A binder for this site on a STAS domain-containing protein from Gemmatimonadota had to meet two kinds of chemistry at once. The largely helical surface set oily leucine, valine and methionine side chains beside positively charged arginines and lysine, and covering such a surface risks cutting charges off from water. The structures and binding outcomes described here were all computed, not measured.

Target sequence: MSSIAVVEAPVPSLVAPFRLTSDHRLDFRRASLEALAAAAQAGEPAVSIDLTRTIELDASGLGVLVLLQKRARERGLRTRLVNPARAVREMLQLTRLDSLFELVTLE

Starting design, an 85-residue minibinder: MSENESNEVDIQILEILESMGEILTSKEGKNLSKKKKKMIFDILYWILAELKDMLNTEETEKQEKKTTIEELIEMMHEYKKEALQ

Folding the sequences together gives this model.
């Protein structure tokens, strides 16, 4: 009988697509706000967006993330970005938007 | 979160956007490449556009807050012209 290690990777509120670009902005916005509503109804302290597989994120995608953060704060939730690529982190730092999000790296 | 004040437009976000616009037109901004400046301004414009769209479509807001966002968009446009000449 092997010992089962408890994996503490929380289930994200939403798994982001490979490309967060203008072509998918409205779909992502809808899904993000739905994920926020579900997290809030479940009493979770944060809405979590899993960026592990996201290879491209442009300005329009960042705009949706900021909108999501504003809506989450209105409901008392933090916004967690899981495994953001280095380029995403750099964009957030350059715009000083990194203070709006909880940036988490999971291995 | 300040619920007793009208914060339908997030003051923290607006302060960050205002600060970034000032930095990009300052001496600090001269060290950034033109390509990076354009990327940053695109991000700022999209953020403001999303906030404005939110006020128009999902939350009916007082005209004052919508005007504040519109003023920031105009300021970002002027900062962009100055920084990217």
């Amino acid at each position: 009988m092997s010992s089962i290690a408890v994996v503490e990777a929380p289930v994200p509120s939403l798994v982001a697509p490979f490309r967060l670009t203008s072509d998918h902005r409205l779909d992502f916005r809808r899904a993000s706000l739905e994920a926020l509503a579900a997290a809030a109804q479940a009493g979770e302290p944060a809405v979590s967006i899993d960026l592990t597989r996201t290879i491209e994120l442009d300005a329009s995608g960042l705009g949706v993330l900021v909108l999501l953060q504003k809506r989450a704060r209105e409901r008392g939730l933090r916004t967690r970005l899981v495994n953001p690529a280095r380029a995403v982190r750099e964009m957030l730092q350059l715009t000083r938007l990194d203070s709006l999000f909880e940036l988490v790296t999971l291995e | 979160m300040s619920e007793n004040e009208s914060n339908e437009v997030d003051i923290q976000i607006l302060e960050i956007l205002e600060s970034m616009g000032e930095i990009l037109t300052s001496k600090e901004g001269k060290n950034l490449s033109k390509k990076k400046k354009k990327m940053i301004f695109d991000i700022l414009y999209w953020i403001l556009a999303e906030l404005k769209d939110m006020l128009n479509t999902e939350e009916t807001e007082k005209q004052e807050k919508k005007t504040t966002i519109e003023e920031l968009i105009e300021m970002m446009h002027e900062y962009k012209k100055e920084a990217l000449q």

The binder met the target with its first and third helices. Each variant was built on the best design so far and compared with it.

Swapped into the starting design, asparagine in place of Asp10 and aspartate in place of Met39 impaired predicted binding. Asp10, in the first helix, had only grazed the target's Lys70, while Met39, in the third, had rested on its Met91. The variant could not be placed reliably, but a charge facing that oily residue was a plausible cost.

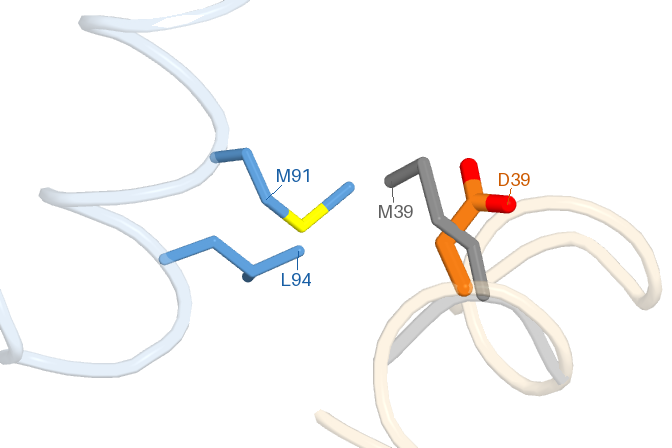
Aspartate in place of Met39 near target Met91 and Leu94, with the old side chain gray, the new one orange and target residues blue. The close-ups each come from a single predicted structure, whose polar contacts are dashed; a bond that most other predictions lack is treated as absent in the text.

With threonine in place of Asp10 and serine in place of Gln12, the binder was predicted to underperform the starting design. Gln12 had hydrogen-bonded to the target's Arg73 and lain against Leu100. Serine may have been too short for either, though no dependable model emerged to show it.

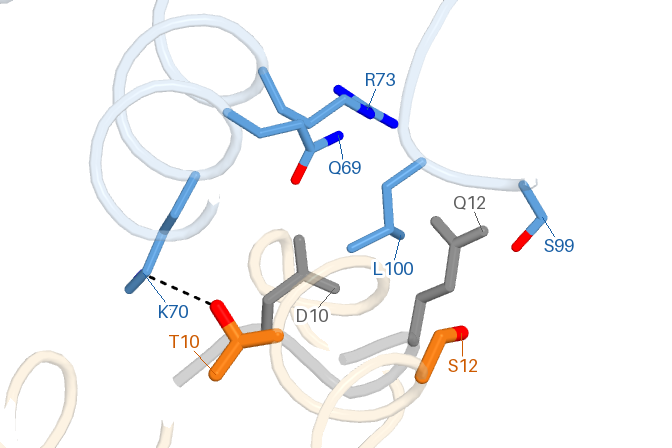
Threonine in place of Asp10 and serine in place of Gln12, with target Lys70, Arg73 and Leu100.

Arginine in place of Glu50, with glutamine in place of Asp53, gave a large loss in predicted affinity. In the third helix, Glu50 had formed salt bridges with the target's Arg25 and Arg29 while lying across Gly63, Val64 and Leu67, and Asp53 had also paired with Arg29. The new arrangement was uncertain, but removing both acids and adding a positive charge probably turned attraction into repulsion.

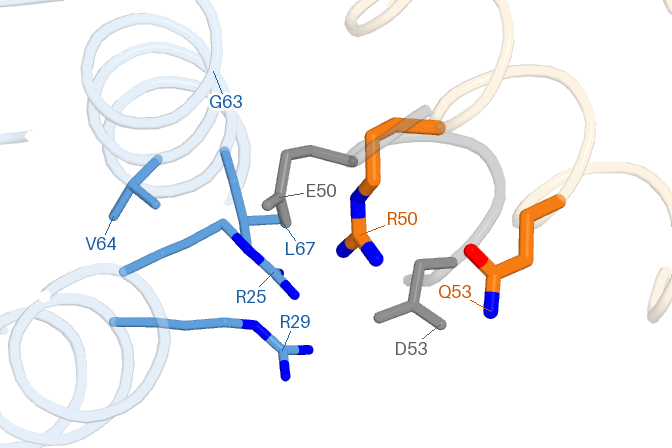
Arginine in place of Glu50 and glutamine in place of Asp53, with target Arg25 and Arg29.

Introducing glutamine in place of Glu50 and aspartate in place of Glu59 severely impaired predicted binding, again leaving no trustworthy model. Glu59 had made no lasting contact, so suspicion fell on position 50, where glutamine kept glutamate's shape without its charge.

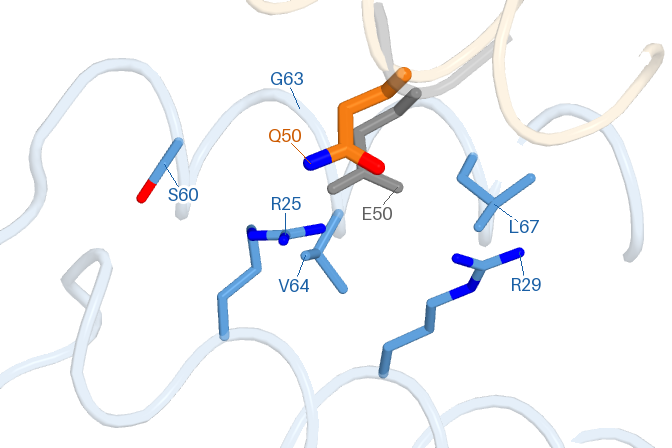
Glutamine in place of Glu50, with target Arg25, Arg29 and Val64.

With tryptophan in place of Glu8 and glutamate in place of Ile16, the binder was expected to fall far short of the starting design. Glu8 had not engaged the target, whereas Ile16, in the first helix, had nestled against its Leu97 and Leu100. Burying an acid between leucines was the likely penalty, although the binder's placement was unresolved.

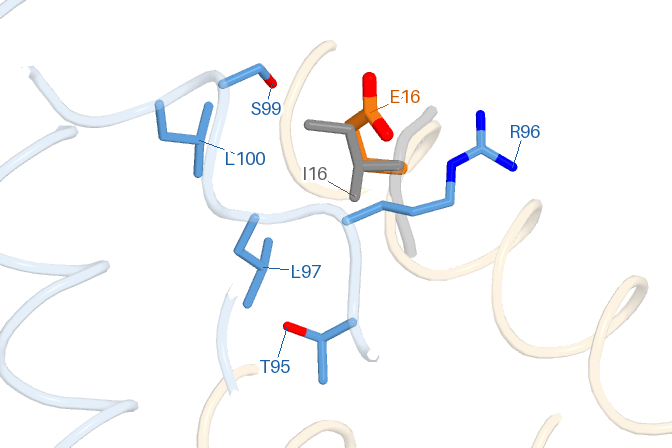
Glutamate in place of Ile16, with target Leu97 and Leu100.

A variant with valine in place of Ile43, aspartate in place of Met54 and glutamate in place of Thr57 showed a large gain in predicted affinity. Met54 had leaned on the target's Leu67, Lys70 and Arg71; aspartate kept the leucine contact and formed salt bridges with both basic residues. Glu57 reached Arg29, which Thr57 had not, while the binder's Asp53 let go of it. Val43 stayed on the target's Ala59 and Leu62 and traded Met91 for Thr95. The added charge pairs offered a plausible explanation, though no substitution was isolated. All three were carried forward.

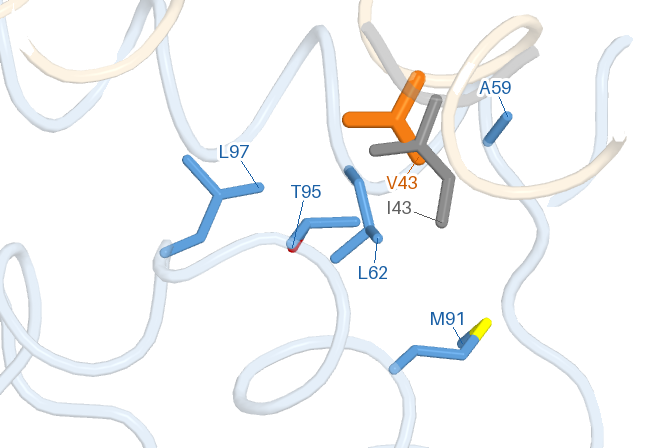
Valine in place of Ile43, with target Ala59, Leu62, Met91 and Thr95.

Swapped into this new best design, methionine in place of Glu5, leucine in place of Ile13 and glutamate in place of Met20 weakened predicted binding. In the first helix, position 5 lost its faint contact with the target's Arg73 and Glu74, and Leu13 still met Val66. Glu20 kept Thr95 but lost the Leu97 contact that methionine had made, and the binder's Gln12 left the target's Leu100. Thinner cover over these leucines may have been responsible.

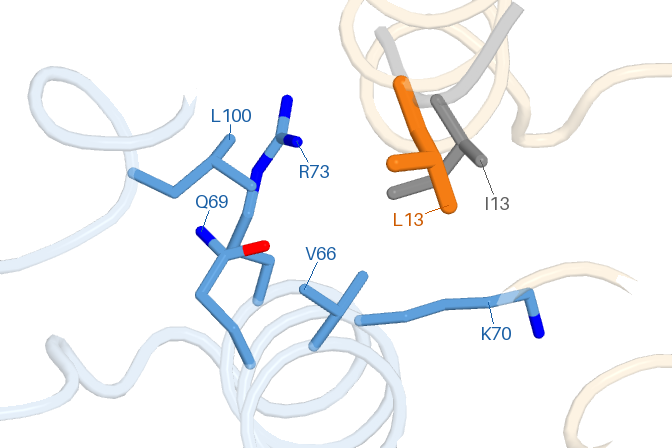
Leucine in place of Ile13, with target Val66 and Leu100.

With glutamate in place of Asp10, leucine in place of Ile40 and tyrosine in place of Asp54, the binder was predicted to bind far less well. Position 10 still only brushed the target's Lys70, and Leu40 added Thr95 to the existing Leu94 contact. Tyr54 lay along Leu67, Lys70 and Arg71 and hydrogen-bonded to Glu74, but gave up aspartate's salt bridges. Charge pairing seemed to matter more here than covering surface.

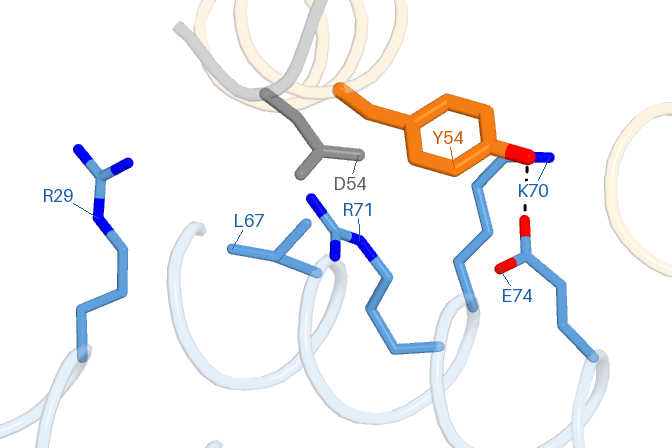
Tyrosine in place of Asp54, with target Leu67, Lys70, Arg71 and Glu74.

Valine in place of Ile47, with glutamate in place of Asp53, brought a gain in predicted affinity. Val47 kept the target's Val66 but lost Leu97, and Glu53 gave up the salt bridge that Asp53 had by then made with Arg25. These losses did not explain the gain, though the first helix may have settled better, as Ile13 now reached the target's Leu100 and Ile16 its Arg96. Both substitutions were kept.

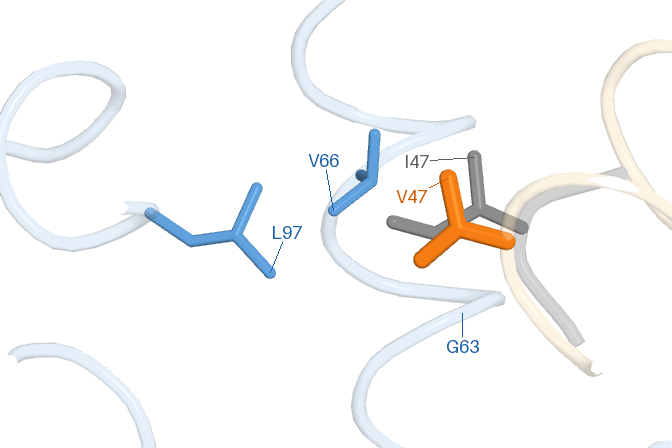
Valine in place of Ile47, with target Gly63, Val66 and Leu97.

Together, leucine in place of Ile23, asparagine in place of Asp42 and isoleucine in place of Val43 left predicted binding essentially unaltered, and were not kept. Leu23 firmed up a faint contact with the target's Leu94, while the binder's Lys36 and Met39 lost theirs. Position 42 still skimmed the target's Ala59, and Ile43 retained Ala59, Leu62 and Met91 but not Thr95. Restoring isoleucine at so little apparent cost suggested that valine had not driven the earlier large gain.

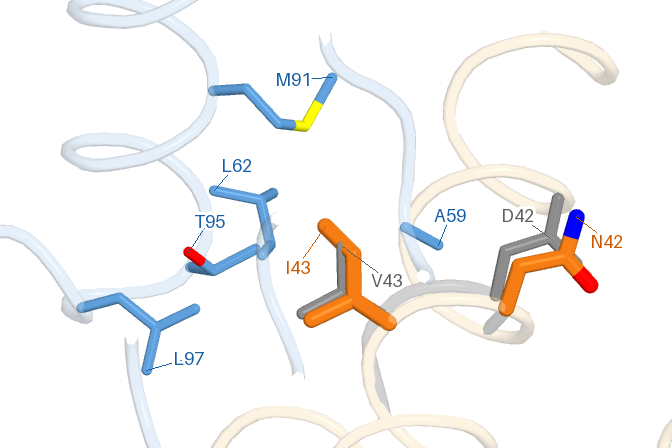
Isoleucine in place of Val43 and asparagine in place of Asp42, with target Ala59, Leu62 and Met91.

With aspartate in place of Ser6 and phenylalanine in place of Val43, the binder was expected to trail the best design so far by a wide margin. Asp6 pressed against the target's Glu74, an acid that serine had hardly reached. Phe43 met the same residues as valine, but the binder's Met20 lost the target's Leu97 and its Met39 lost Leu94. The ring may have wedged the surfaces apart, and the neighbouring acids may also have repelled.

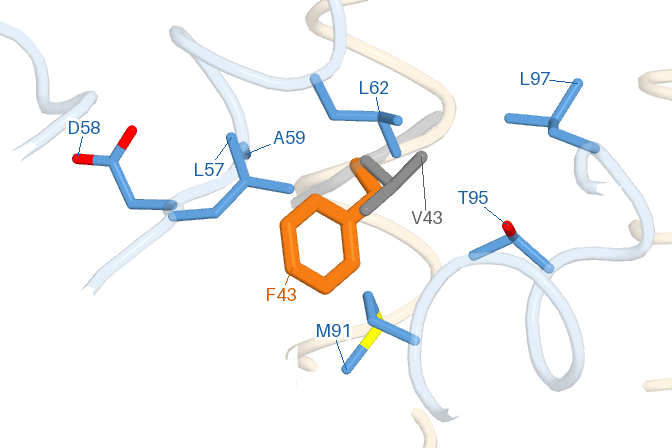
Phenylalanine in place of Val43, with target Ala59, Leu62, Met91 and Thr95.

A variant with isoleucine in place of Leu55 and lysine in place of Glu58 gained predicted affinity. Neither residue at position 55 held a contact. Farther along the third helix, Glu58 had paired with the target's Lys70 but sat close to its Glu74. Lysine reversed this, pairing with Glu74 while approaching Lys70 and Arg71. The trade perhaps paid because the binder's Asp54 already served those basic residues. Both substitutions were carried forward.

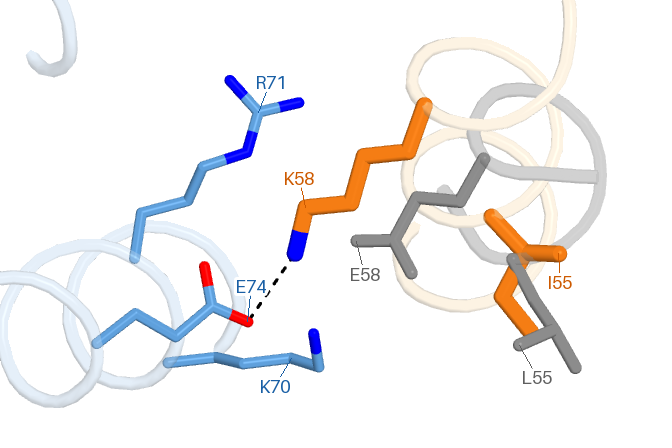
Lysine in place of Glu58 and isoleucine in place of Leu55, with target Lys70, Arg71 and Glu74.

Swapped into that design, glycine in place of Asp42 and aspartate in place of Leu51 sharply impaired predicted binding. Position 42 remained marginal. Asp51 turned leucine's nonpolar contact with the target's Lys70 into a salt bridge, but the binder's Val9, Ile13 and Glu50 lost their contacts with Lys70, Leu100 and Val64, respectively. The new pair may not have repaid the lost packing, and glycine may have loosened the helix.

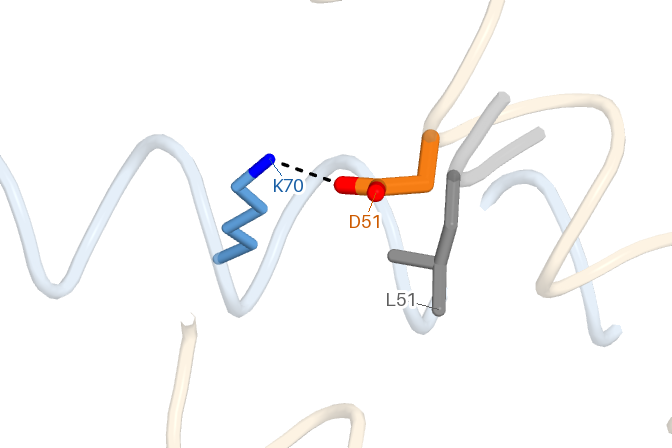
Aspartate in place of Leu51, with target Lys70.

With valine in place of Ser19 and aspartate in place of Glu50, the binder was predicted to do far worse. Position 19 stayed at the fringe, near the target's Arg96. Asp50 kept the salt bridges to Arg25 and Arg29 and the Leu67 contact, but no longer covered Gly63 and Val64. Charge alone was apparently insufficient here.

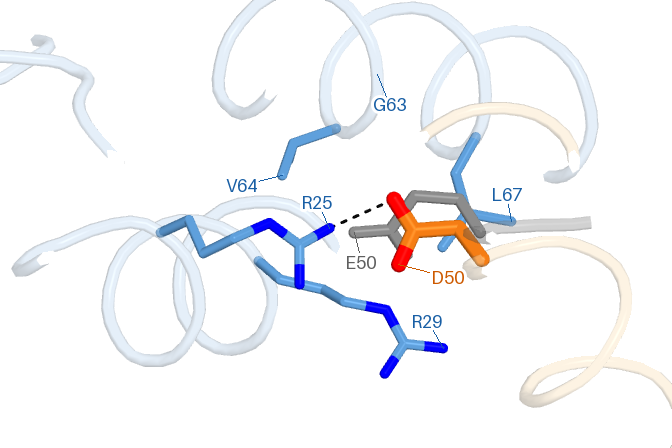
Aspartate in place of Glu50, with target Arg25, Arg29, Gly63, Val64 and Leu67.

Proline in place of Asp10, with tyrosine in place of Gln12, gave about the same predicted affinity and was not adopted. Tyr12 kept the target's Leu100, added Arg73 and hydrogen-bonded to Gln69. Pro10 merely rested on Lys70, shedding both the salt bridge that aspartate now made there and its closeness to Glu74. The binder's Val9 and Ile13 also lost contacts, so gains and losses may have cancelled.

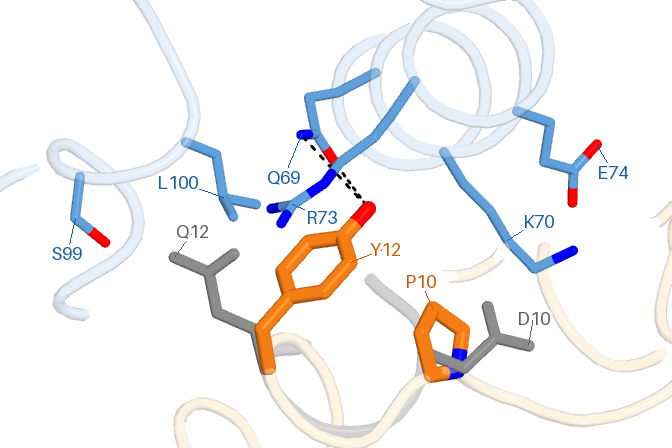
Tyrosine in place of Gln12 and proline in place of Asp10, with target Gln69, Lys70, Arg73 and Leu100.

Introducing arginine in place of Gln12 and leucine in place of Glu50 reduced predicted binding. Arg12 met the target's Leu100 as glutamine had. Leu50 touched Arg25 and covered Gly63 and Val64, but lost Leu67 and the salt bridges, suggesting that nonpolar contact alone was also insufficient.

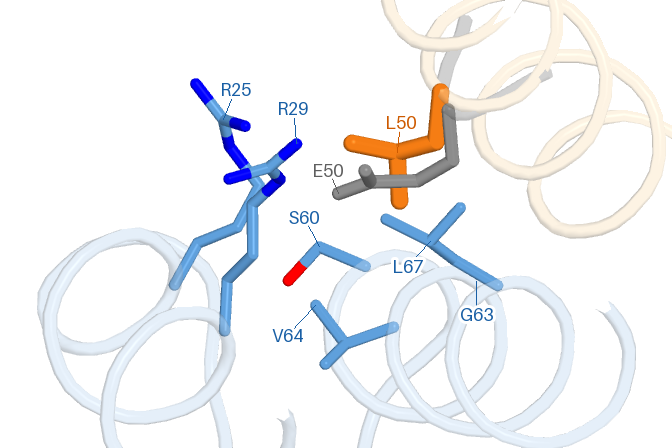
Leucine in place of Glu50, with target Arg25, Arg29, Gly63 and Val64.

With arginine in place of both Lys36 and Glu50, the binder was expected to underperform badly. Position 36 kept its contact with the target's Leu94. Arg50 lost the salt bridges and brought its positive charge against Arg25, from which the binder's Trp46 withdrew. Repulsion was the likely cause.

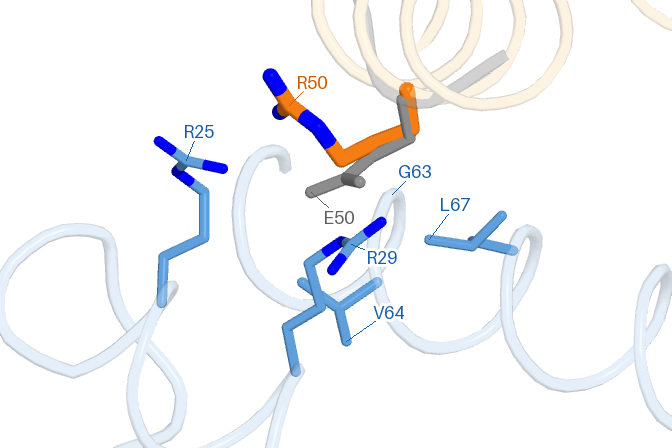
Arginine in place of Glu50, with target Arg25, Arg29 and Gly63.

A variant with leucine in place of Ile16 and aspartate in place of Glu50 showed a large loss in predicted affinity. Leu16 kept the target's Leu97 and Leu100 but lost Arg96. Asp50 again held the salt bridges while uncovering Gly63 and Val64. A similar loss with a different accompanying substitution strengthened the case against the shorter acid.

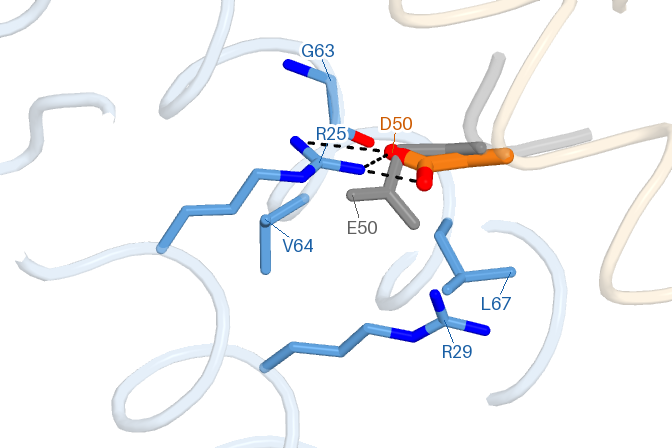
Aspartate in place of Glu50, with target Arg25, Arg29, Gly63 and Val64.

Glycine in place of Ser6 and glutamate in place of Asp42 made no clear difference to predicted binding and were left out. Position 6 lost a glancing contact with the target's Glu74, and position 42 still only skirted its Ala59, so little was probably at stake.

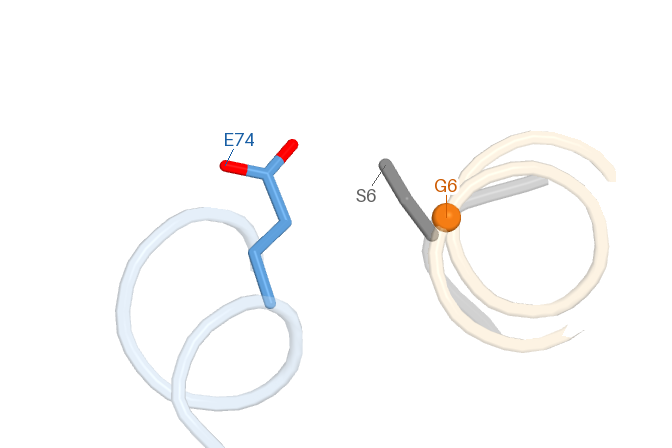
Glycine in place of Ser6, with target Glu74.

The best design overall carried Val43, Val47, Glu53, Asp54, Ile55, Glu57 and Lys58 as its substitutions. It was predicted to bind far better than the starting design, and its interface was modelled with confidence.

Final design: MSENESNEVDIQILEILESMGEILTSKEGKNLSKKKKKMIFDVLYWVLAELKEDINEKETEKQEKKTTIEELIEMMHEYKKEALQ

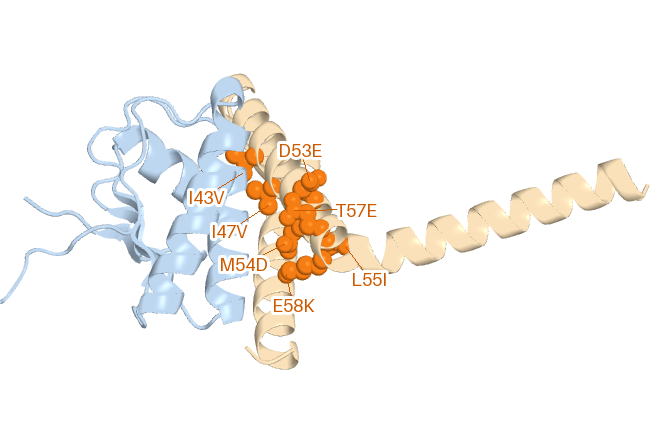
The whole final complex, with the target pale blue, the binder pale orange and side chains that differ from the start as orange spheres.

Although substitutions were always tested in groups, the predictions favored a consistent chemistry. The clearest preference was glutamate at binder position 50, which could both pair with the target's Arg25 and Arg29 and lie across Gly63, Val64 and Leu67. They also favored aspartate at 54 for the target's Lys70 and Arg71, glutamate at 57 for Arg29 and Arg71, and lysine at 58 for Glu74.

Over the oily surface, the favored binder set Ile13, Ile16 and Met20 against the target's Val66, Leu100, Leu97 and Thr95, and Met39 and Ile40 against Met91 and Leu94. Position 43 suited valine or isoleucine, with valine at 47 and leucine at 51, while Trp46, never varied, lay on the target's Arg25, Ala59 and Ser60. The predictions argued against acids at binder positions 16, 20, 39 and 51, aromatic rings at 43 and 54, and any shortening, neutralizing or charge reversal of Glu50.